The nanobody covered a largely helical surface of a Nudix hydrolase domain-containing protein from the Parcubacteria group, together with the adjoining loops. All structures and effects on binding described here were computed, and none was tested experimentally.

Target sequence: MENKVSAATFIIIRPDRTILMQKRDDGRGKKIPYPNKWCFPGGAKEDYDKNYVDCVIREAMEEYDLKLKKEDCRLIHVYSHDYTENDHVFLCQIDENQEPMIREGAGMEWMKINKIKKLGPGLAWVQNEIISELEKNLK

Starting nanobody sequence: QVQLVESGGGLVQAGGSLRLSCAASGIIDNILAMAWYRQDPGKQRALVARIVVPDSLRYDDSVKGRFTISRDNAKNTVHLQMNSLKPEDTAVYYCNARFFDSPPDYWGQGTQVTVSS

Predicted starting complex, target first:
């Protein structure tokens, strides 16, 4: 049994209903899980995070230079998968005035849900469960 | 309420150093980040350096290797050590604090840094 980490996933959506997707890098010569695959933003919950929404707010600032407000982040799902347990998935609204600045990585792109659904094998680990919950919350 | 008090600005010759300090007081339990911004006349404030709790750092490219942001946890004070100062570093410098709980950001009143040739 591998050690799993507690984590949070944050789905950042703009008023035009585009969603921020991150493309994982190729590992730069090292083996990594899901190289060159698209994923939703996220990060491990650390001991200094009081709760999962604080983890989201901290990770958004650290990795994307984005300021998220707690009242704009709604928990939509909790699940476990190969590398994480109790992954808390938040839908986070952001105004169009903030430009993300990724610290490192292969890239990022704003996508509508229909494009995300068409990525298929281009998605890192099976994120169909997240996509299903996201669609329910976008009605 | 939160209050931010800057100190350490002033006039210095090119190549010199200054140390800016910003002390946070009031209800400060949930600080997410403290930062220094600069403002040039007619422009918006621009990030110079930020520390995200506990110790994640970000610097503007123009100051990397010359400026160092640090935090004194016991005093809730953030410092900006400014070395190898250039005339282009002349600006009003503002302390900024962000909290987990909600906006708005808190800002100090600003401190002038002037670097002469």
């Amino acid at each position: 049994m591998e050690n799993k980490v507690s984590a949070a996933t944050f789905i950042i959506i703009r008023p035009d209903r585009t969603i921020l997707m991150q493309k994982r890098d190729d590992g730069r010569g090292k083996k990594i899980p899901y190289p060159n695959k698209w994923c939703f933003p996220g990060g491990a919950k650390e001991d200094y995070d009081k709760n999962y929404v604080d983890c989201v707010i901290r990770e958004a600032m650290e990795e994307y230079d984005l300021k998220l407000k707690k009242e704009d982040c709604r928990l939509i799902h909790v699940y476990s998968h190969d590398y994480t347990e109790n992954d808390h998935v938040f839908l986070c609204q952001i105004d169009e005035n903030q430009e993300p600045m990724i610290r490192e990585g292969a890239g990022m792109e704003w996508m509508k849900i229909n494009k995300i659904k068409k990525l298929g094998p281009g998605l890192a680990w099976v994120q169909n469960e997240i996509i299903s919950e996201l669609e329910k919350n976008l009605k | 309420q939160v209050q931010l008090v800057e100190s350490g600005g002033g006039l210095v010759q090119a190549g010199g150093s200054l140390r800016l300090s910003c002390a946070a007081s009031g209800i400060i339990d949930n600080i997410l980040a403290m930062a220094w911004y600069r403002q040039d006349p007619g422009k918006q404030r621009a990030l110079v350096a930020r520390i995200v709790v506990p110790d994640s750092l970000r610097y503007d490219d123009s100051v990397k290797g010359r400026f160092t942001i640090s935090r004194d946890n016991a005093k809730n004070t953030v410092h900006l050590q400014m070395n190898s100062l250039k005339p282009e570093d002349t600006a009003v410098y503002y302390c900024n604090a962000r909290f987990f709980d909600s906006p708005p950001d808190y800002w100090g009143q600003g401190t002038q840094v002037t670097v002469s040739s």

Residues are numbered sequentially along each chain, without an antibody numbering scheme. On the target, I57 and M61 offered nonpolar surface among the charged D54, R58, E62 and D65, with K67, K69 and K70 following them and Y48, K50 and R103 in nearby loops. Each trial altered the nanobody and was compared with the parent sequence, the best design up to that point.

In trial 1, R98Q in CDR3 was predicted to improve binding. R98 had rested against target M61 and K67, placing its positive charge near that of the lysine. The neutral glutamine only grazed both residues, while binder L32 gained contact with target M61 and binder S56 formed a hydrogen bond to target R103. Relief of charge repulsion probably outweighed the lost packing, and Q98 was carried forward.

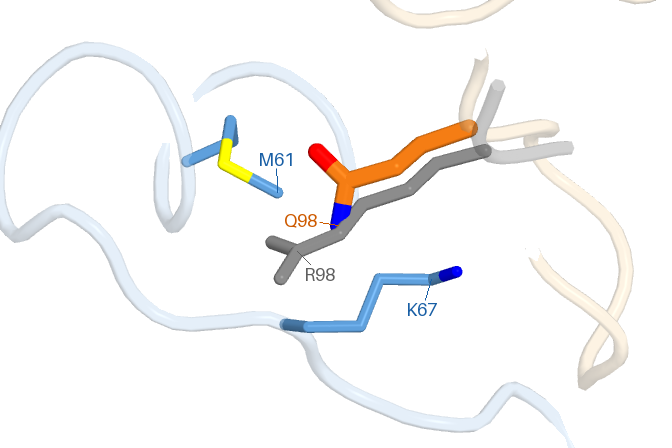
R98Q beside target M61 and K67, with the old side chain in gray, the new one in orange and target residues in blue. In every panel, a dashed line is a polar contact in that particular model; the discussion ignores those that don't recur across predictions.

R58K in CDR2, the substitution in trial 2, scored about level with the parent sequence. The arginine had lain against target D65 and donated a hydrogen bond to the backbone of target M101. Lysine formed a salt bridge with D65 instead, and binder S102 gained contact with target K69. The exchange appeared to be an even one, and R58 was retained.

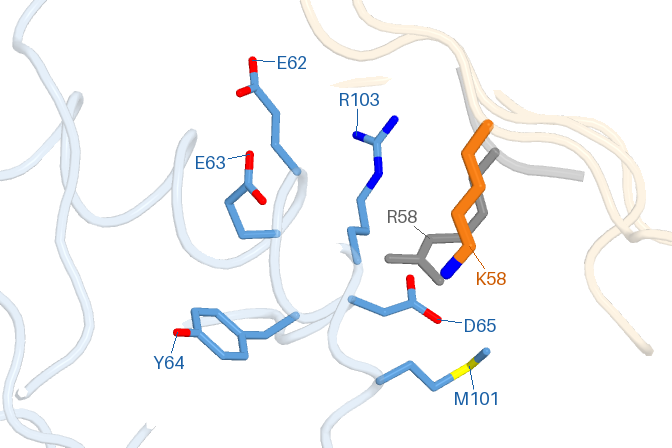
R58K with target residues including E62, D65, M101 and R103.

Trial 3 introduced S56R in CDR2, which was predicted to weaken binding. Serine had touched target E62 and hydrogen-bonded to target R103. Arginine formed salt bridges with target E62 and E63, but gave up the hydrogen bond and brought a positive charge close to R103. Exposed salt bridges often contribute little, and these apparently did not cover the cost.

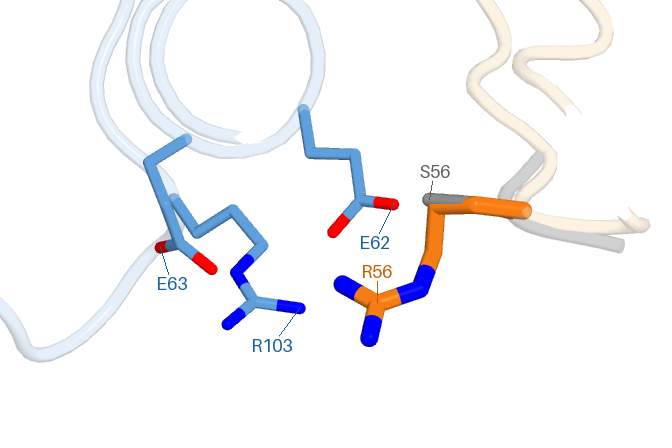
S56R with target E62, E63 and R103.

D101L in CDR3 was predicted to be very harmful in trial 4. The aspartate had formed a salt bridge with target K70, which a nonpolar leucine cannot do. The variant could not be placed reliably on the target, suggesting that this charge pair helped to anchor the loop.

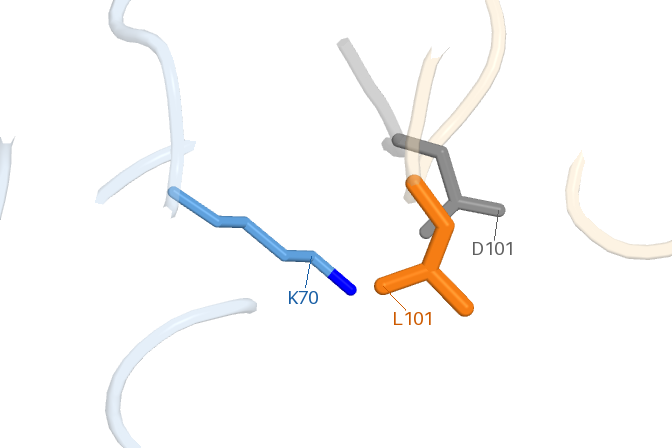
D101L near target K70, with the variant superimposed on the pose of the parent sequence.

Trial 5 combined V53I and S56R in CDR2 and scored far below the parent sequence. Isoleucine, like valine, only brushed target Y48 and R58. R56 again traded the hydrogen bond to target R103 for a salt bridge with target E62, and binder V52 lost contact with target M61. The drop exceeded that of S56R alone, so V53I seemed to add to the penalty in this combination.

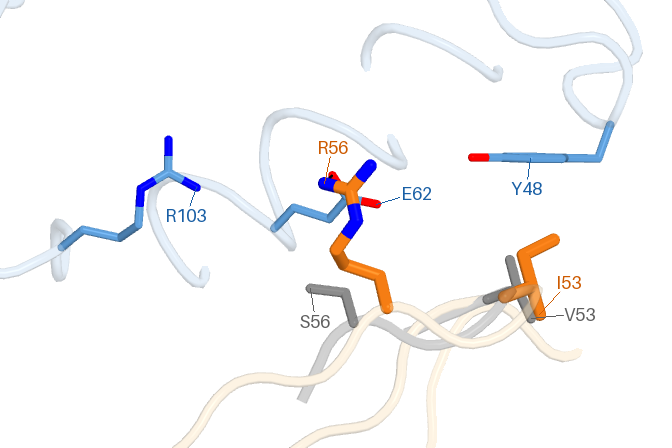
V53I and S56R with target Y48, E62 and R103.

In trial 6, V52E in CDR2 was predicted to impair binding severely. Valine had packed against target M61, whereas no dependable binding arrangement emerged for the glutamate variant. A carboxylate was probably ill suited to a site beside both the nonpolar methionine and the acidic target E62.

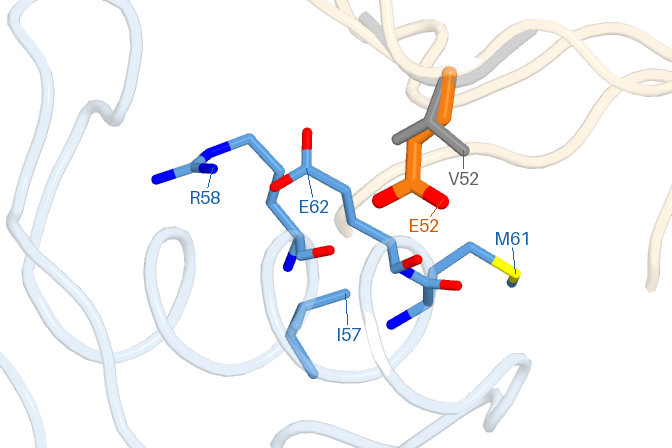
V52E near target I57, R58, M61 and E62, with the variant superimposed on the pose of the parent sequence.

The CDR2 pair V53I and P54T, examined in trial 7, was predicted to strengthen binding. I53 now packed against target Y48, which valine had hardly reached. T54 preserved the proline's contact with Y48 and added a hydrogen bond to target E62, something a proline side chain cannot donate. Binder Q98 gained packing on target M61, although binder V52 lost contact with M61 and binder F100 with target I57. Neither substitution was tested alone, so the gain could be assigned only to the pair, and both entered the parent sequence.

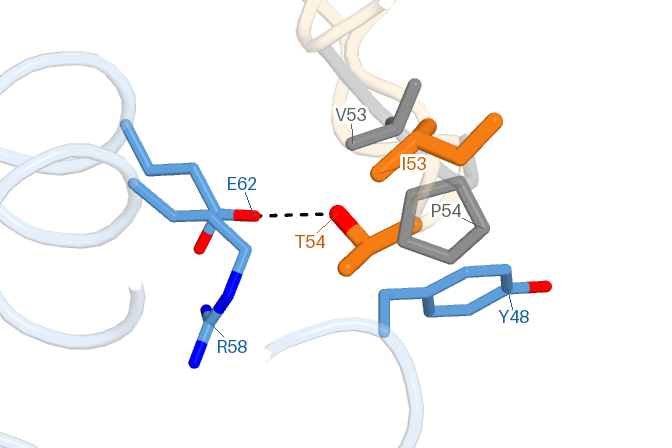
V53I and P54T with target Y48, R58 and E62.

R50N in CDR2 scored below the parent sequence in trial 8. The long arginine had both lain against target M61 and formed a salt bridge with target D65. The shorter, neutral asparagine lost the bridge and scarcely met M61, and a new contact between binder F100 and target R58 apparently did not compensate.

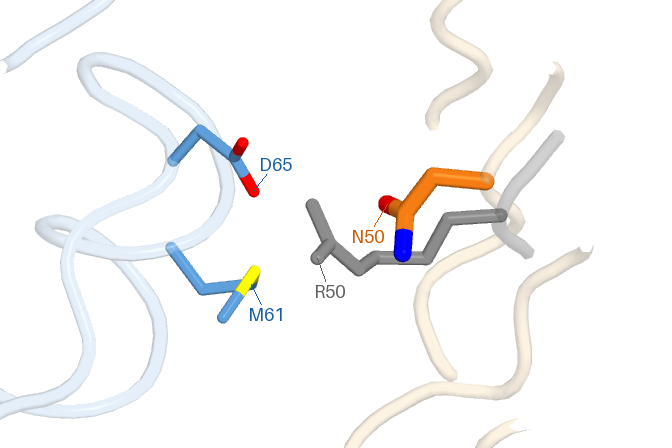
R50N with target M61 and D65.

Trial 9 tested D101N, which was predicted to weaken binding greatly. Asparagine nearly matches aspartate in size and shape but cannot form the salt bridge with target K70, and the variant's position on the target was uncertain. Together with D101L, this pointed to the negative charge as the feature that mattered.

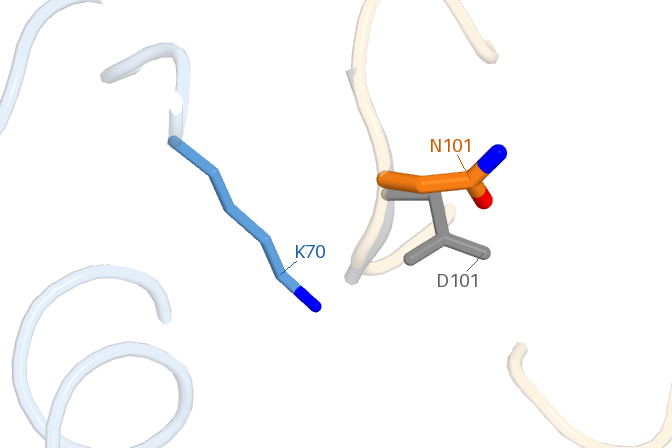
D101N near target K70, with the variant superimposed on the pose of the parent sequence.

In trial 10, Q98F was predicted to be helpful. Phenylalanine packed against target M61 and K67, as glutamine had, but its ring probably better matched the methionine and the hydrocarbon portion of the lysine. Binder L32 gained contact with target I57, and framework Y37 formed a hydrogen bond to K67, although binder R50 also came close to that like-charged residue. F98 was carried forward.

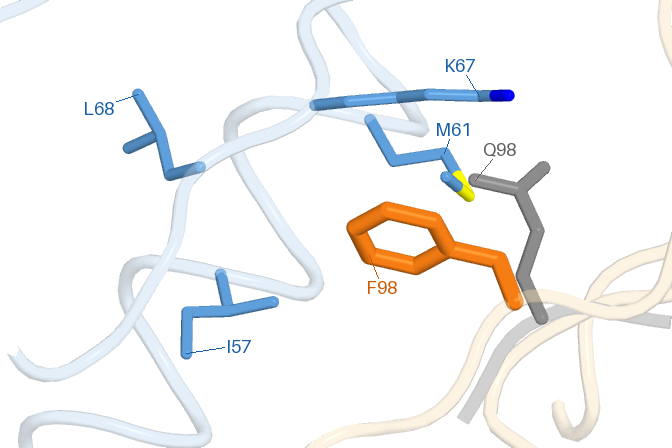
Q98F with target I57, M61, K67 and L68.

With F100K in CDR3, trial 11 scored far below the parent sequence. The aromatic ring had packed against target D54 and I57, whereas lysine made only glancing contact with these and with target Y48 and K70. The hydrogen bond from binder N30 to target K50 and the packing of binder I53 on Y48 also disappeared. A flexible, charged chain seemed a poor replacement for the broad ring, even near an aspartate.

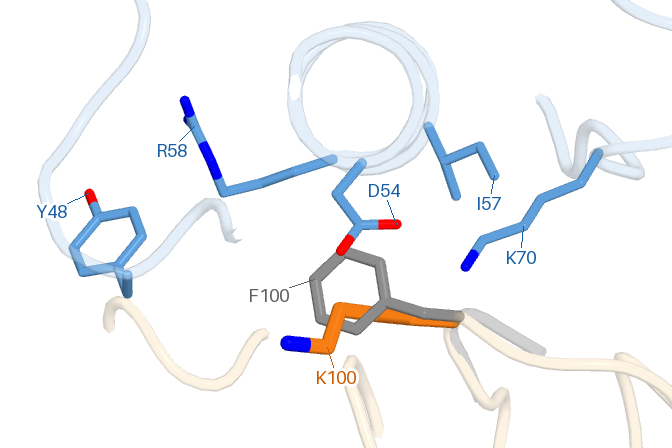
F100K with target Y48, D54, I57, R58 and K70.

F100P, in trial 12, was predicted to impair binding sharply. Proline still touched target D54 and I57, and binder F98 gained contact with I57 while binder L32 lost contact with target M61. These shifts did not account for so large a drop. Proline's smaller surface or its constraint on the loop backbone may have been responsible.

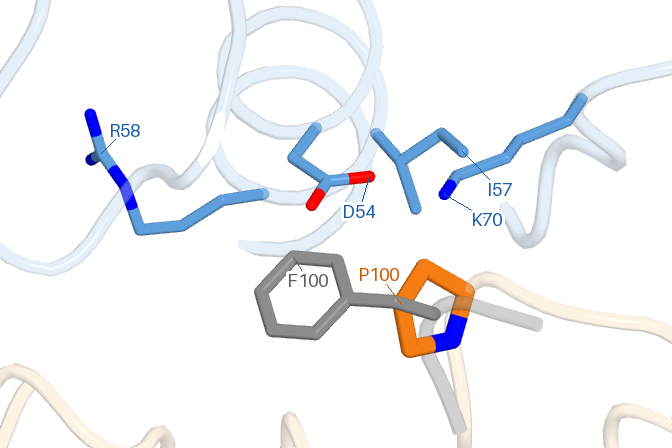
F100P with target D54, I57, R58 and K70.

Trial 13 paired I53P in CDR2 with D101R in CDR3 and was predicted to be highly harmful. In the parent sequence, I53 had packed against target Y48 and D101 had paired with target K70, but the variant yielded no trustworthy complex. Repulsion between arginine and K70 would fit the earlier results at position 101, although its effect could not be separated from that of the proline.

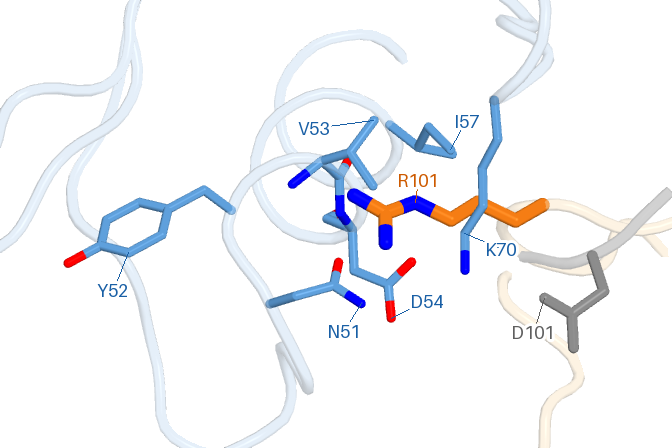
D101R near target residues including D54, I57 and K70, with the variant superimposed on the pose of the parent sequence.

In trial 14, L32F in CDR1 together with S56P in CDR2 scored far below the parent sequence. L32 had fitted against target I57, R58 and M61, while S56 had touched target E62 and hydrogen-bonded to target R103. The variant's placement was too uncertain to assign new contacts. Crowding by the larger ring, loss of the serine hydroxyl or a distorted CDR2 could each have contributed.

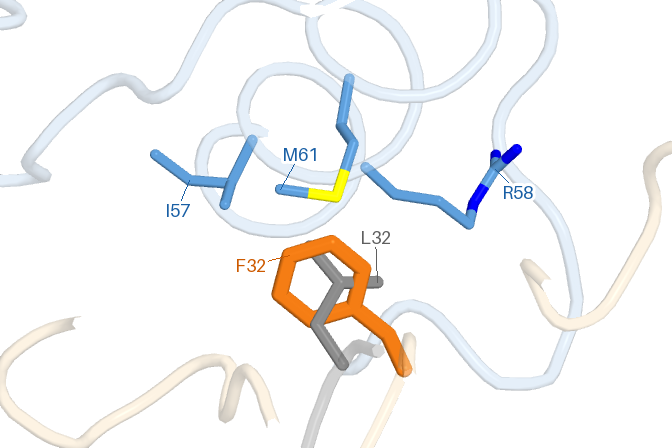
L32F with target I57, R58 and M61.

F98R restored the starting residue in trial 15 and was predicted to weaken binding substantially. Arginine kept the contact with target K67 but lost that with target M61 and again placed like charges together. Binder N30, L32 and Y37 also lost their contacts with target K50, I57 and K67, respectively. This supported the inference that position 98 was better served by an uncharged side chain.

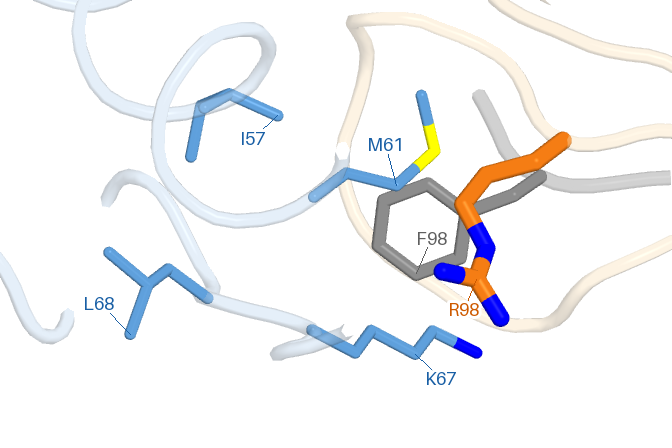
F98R with target I57, M61, K67 and L68.

Trial 16, D105N in CDR3, was predicted to impair binding markedly. Aspartate had packed against target K67 and formed a salt bridge with it, whereas asparagine made only marginal contact. Binder R50 was no longer close to K67 and gained a hydrogen bond to the backbone of target M61, but this apparently could not replace the charge pair.

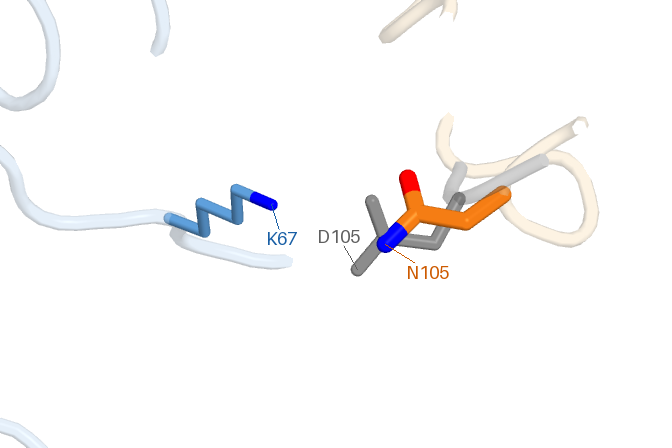
D105N with target K67.

In trial 17, L57I in CDR2 was predicted to be harmless but to bring no gain. Both residues hydrogen-bonded to target R103 through their backbone, which probably explained the tolerance for a change of side chain. Binder R58 gained a salt bridge with target D65 without evident benefit, and L57 was retained.

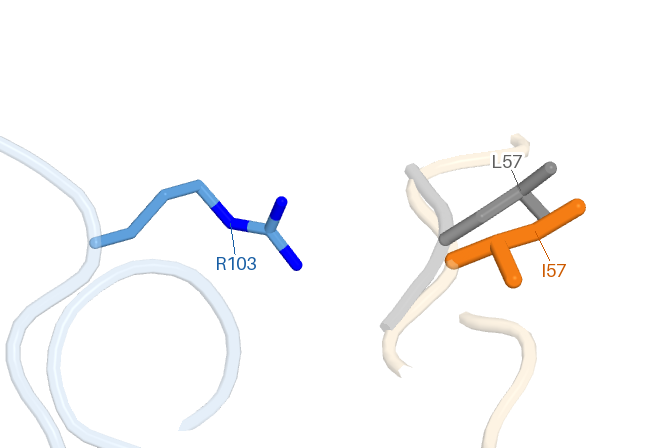
L57I with target R103.

The best design was that of trial 10, which differed from the start by V53I, P54T and R98F. It scored far above the starting nanobody, and its interface was modeled with confidence.

Final nanobody sequence: QVQLVESGGGLVQAGGSLRLSCAASGIIDNILAMAWYRQDPGKQRALVARIVITDSLRYDDSVKGRFTISRDNAKNTVHLQMNSLKPEDTAVYYCNAFFFDSPPDYWGQGTQVTVSS

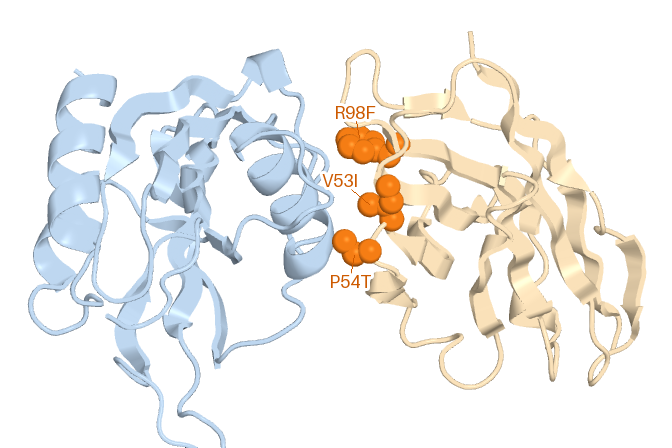
The final complex, with the target in pale blue, the nanobody in pale orange and the side chains that differ from the start as orange spheres.

Overall, the predictions favored a nonpolar center flanked by complementary charges. Binder L32, V52, F98 and F100 covered target I57 and M61, with phenylalanine the preferred residue among those tried at 98 and 100. Acidic side chains at binder 101 and 105 paired with target K70 and K67, and the long, basic R50 reached target D65. In CDR2, I53 and T54 were favored together against target Y48 and E62, and the small, polar S56 suited target R103, while conservative exchanges at 57 and 58 made little difference. The predictions argued against neutralizing either aspartate, shortening R50 to asparagine, introducing glutamate at 52 or lysine or proline at 100, and placing arginine at 56 or 98, where the target already presented a positive charge.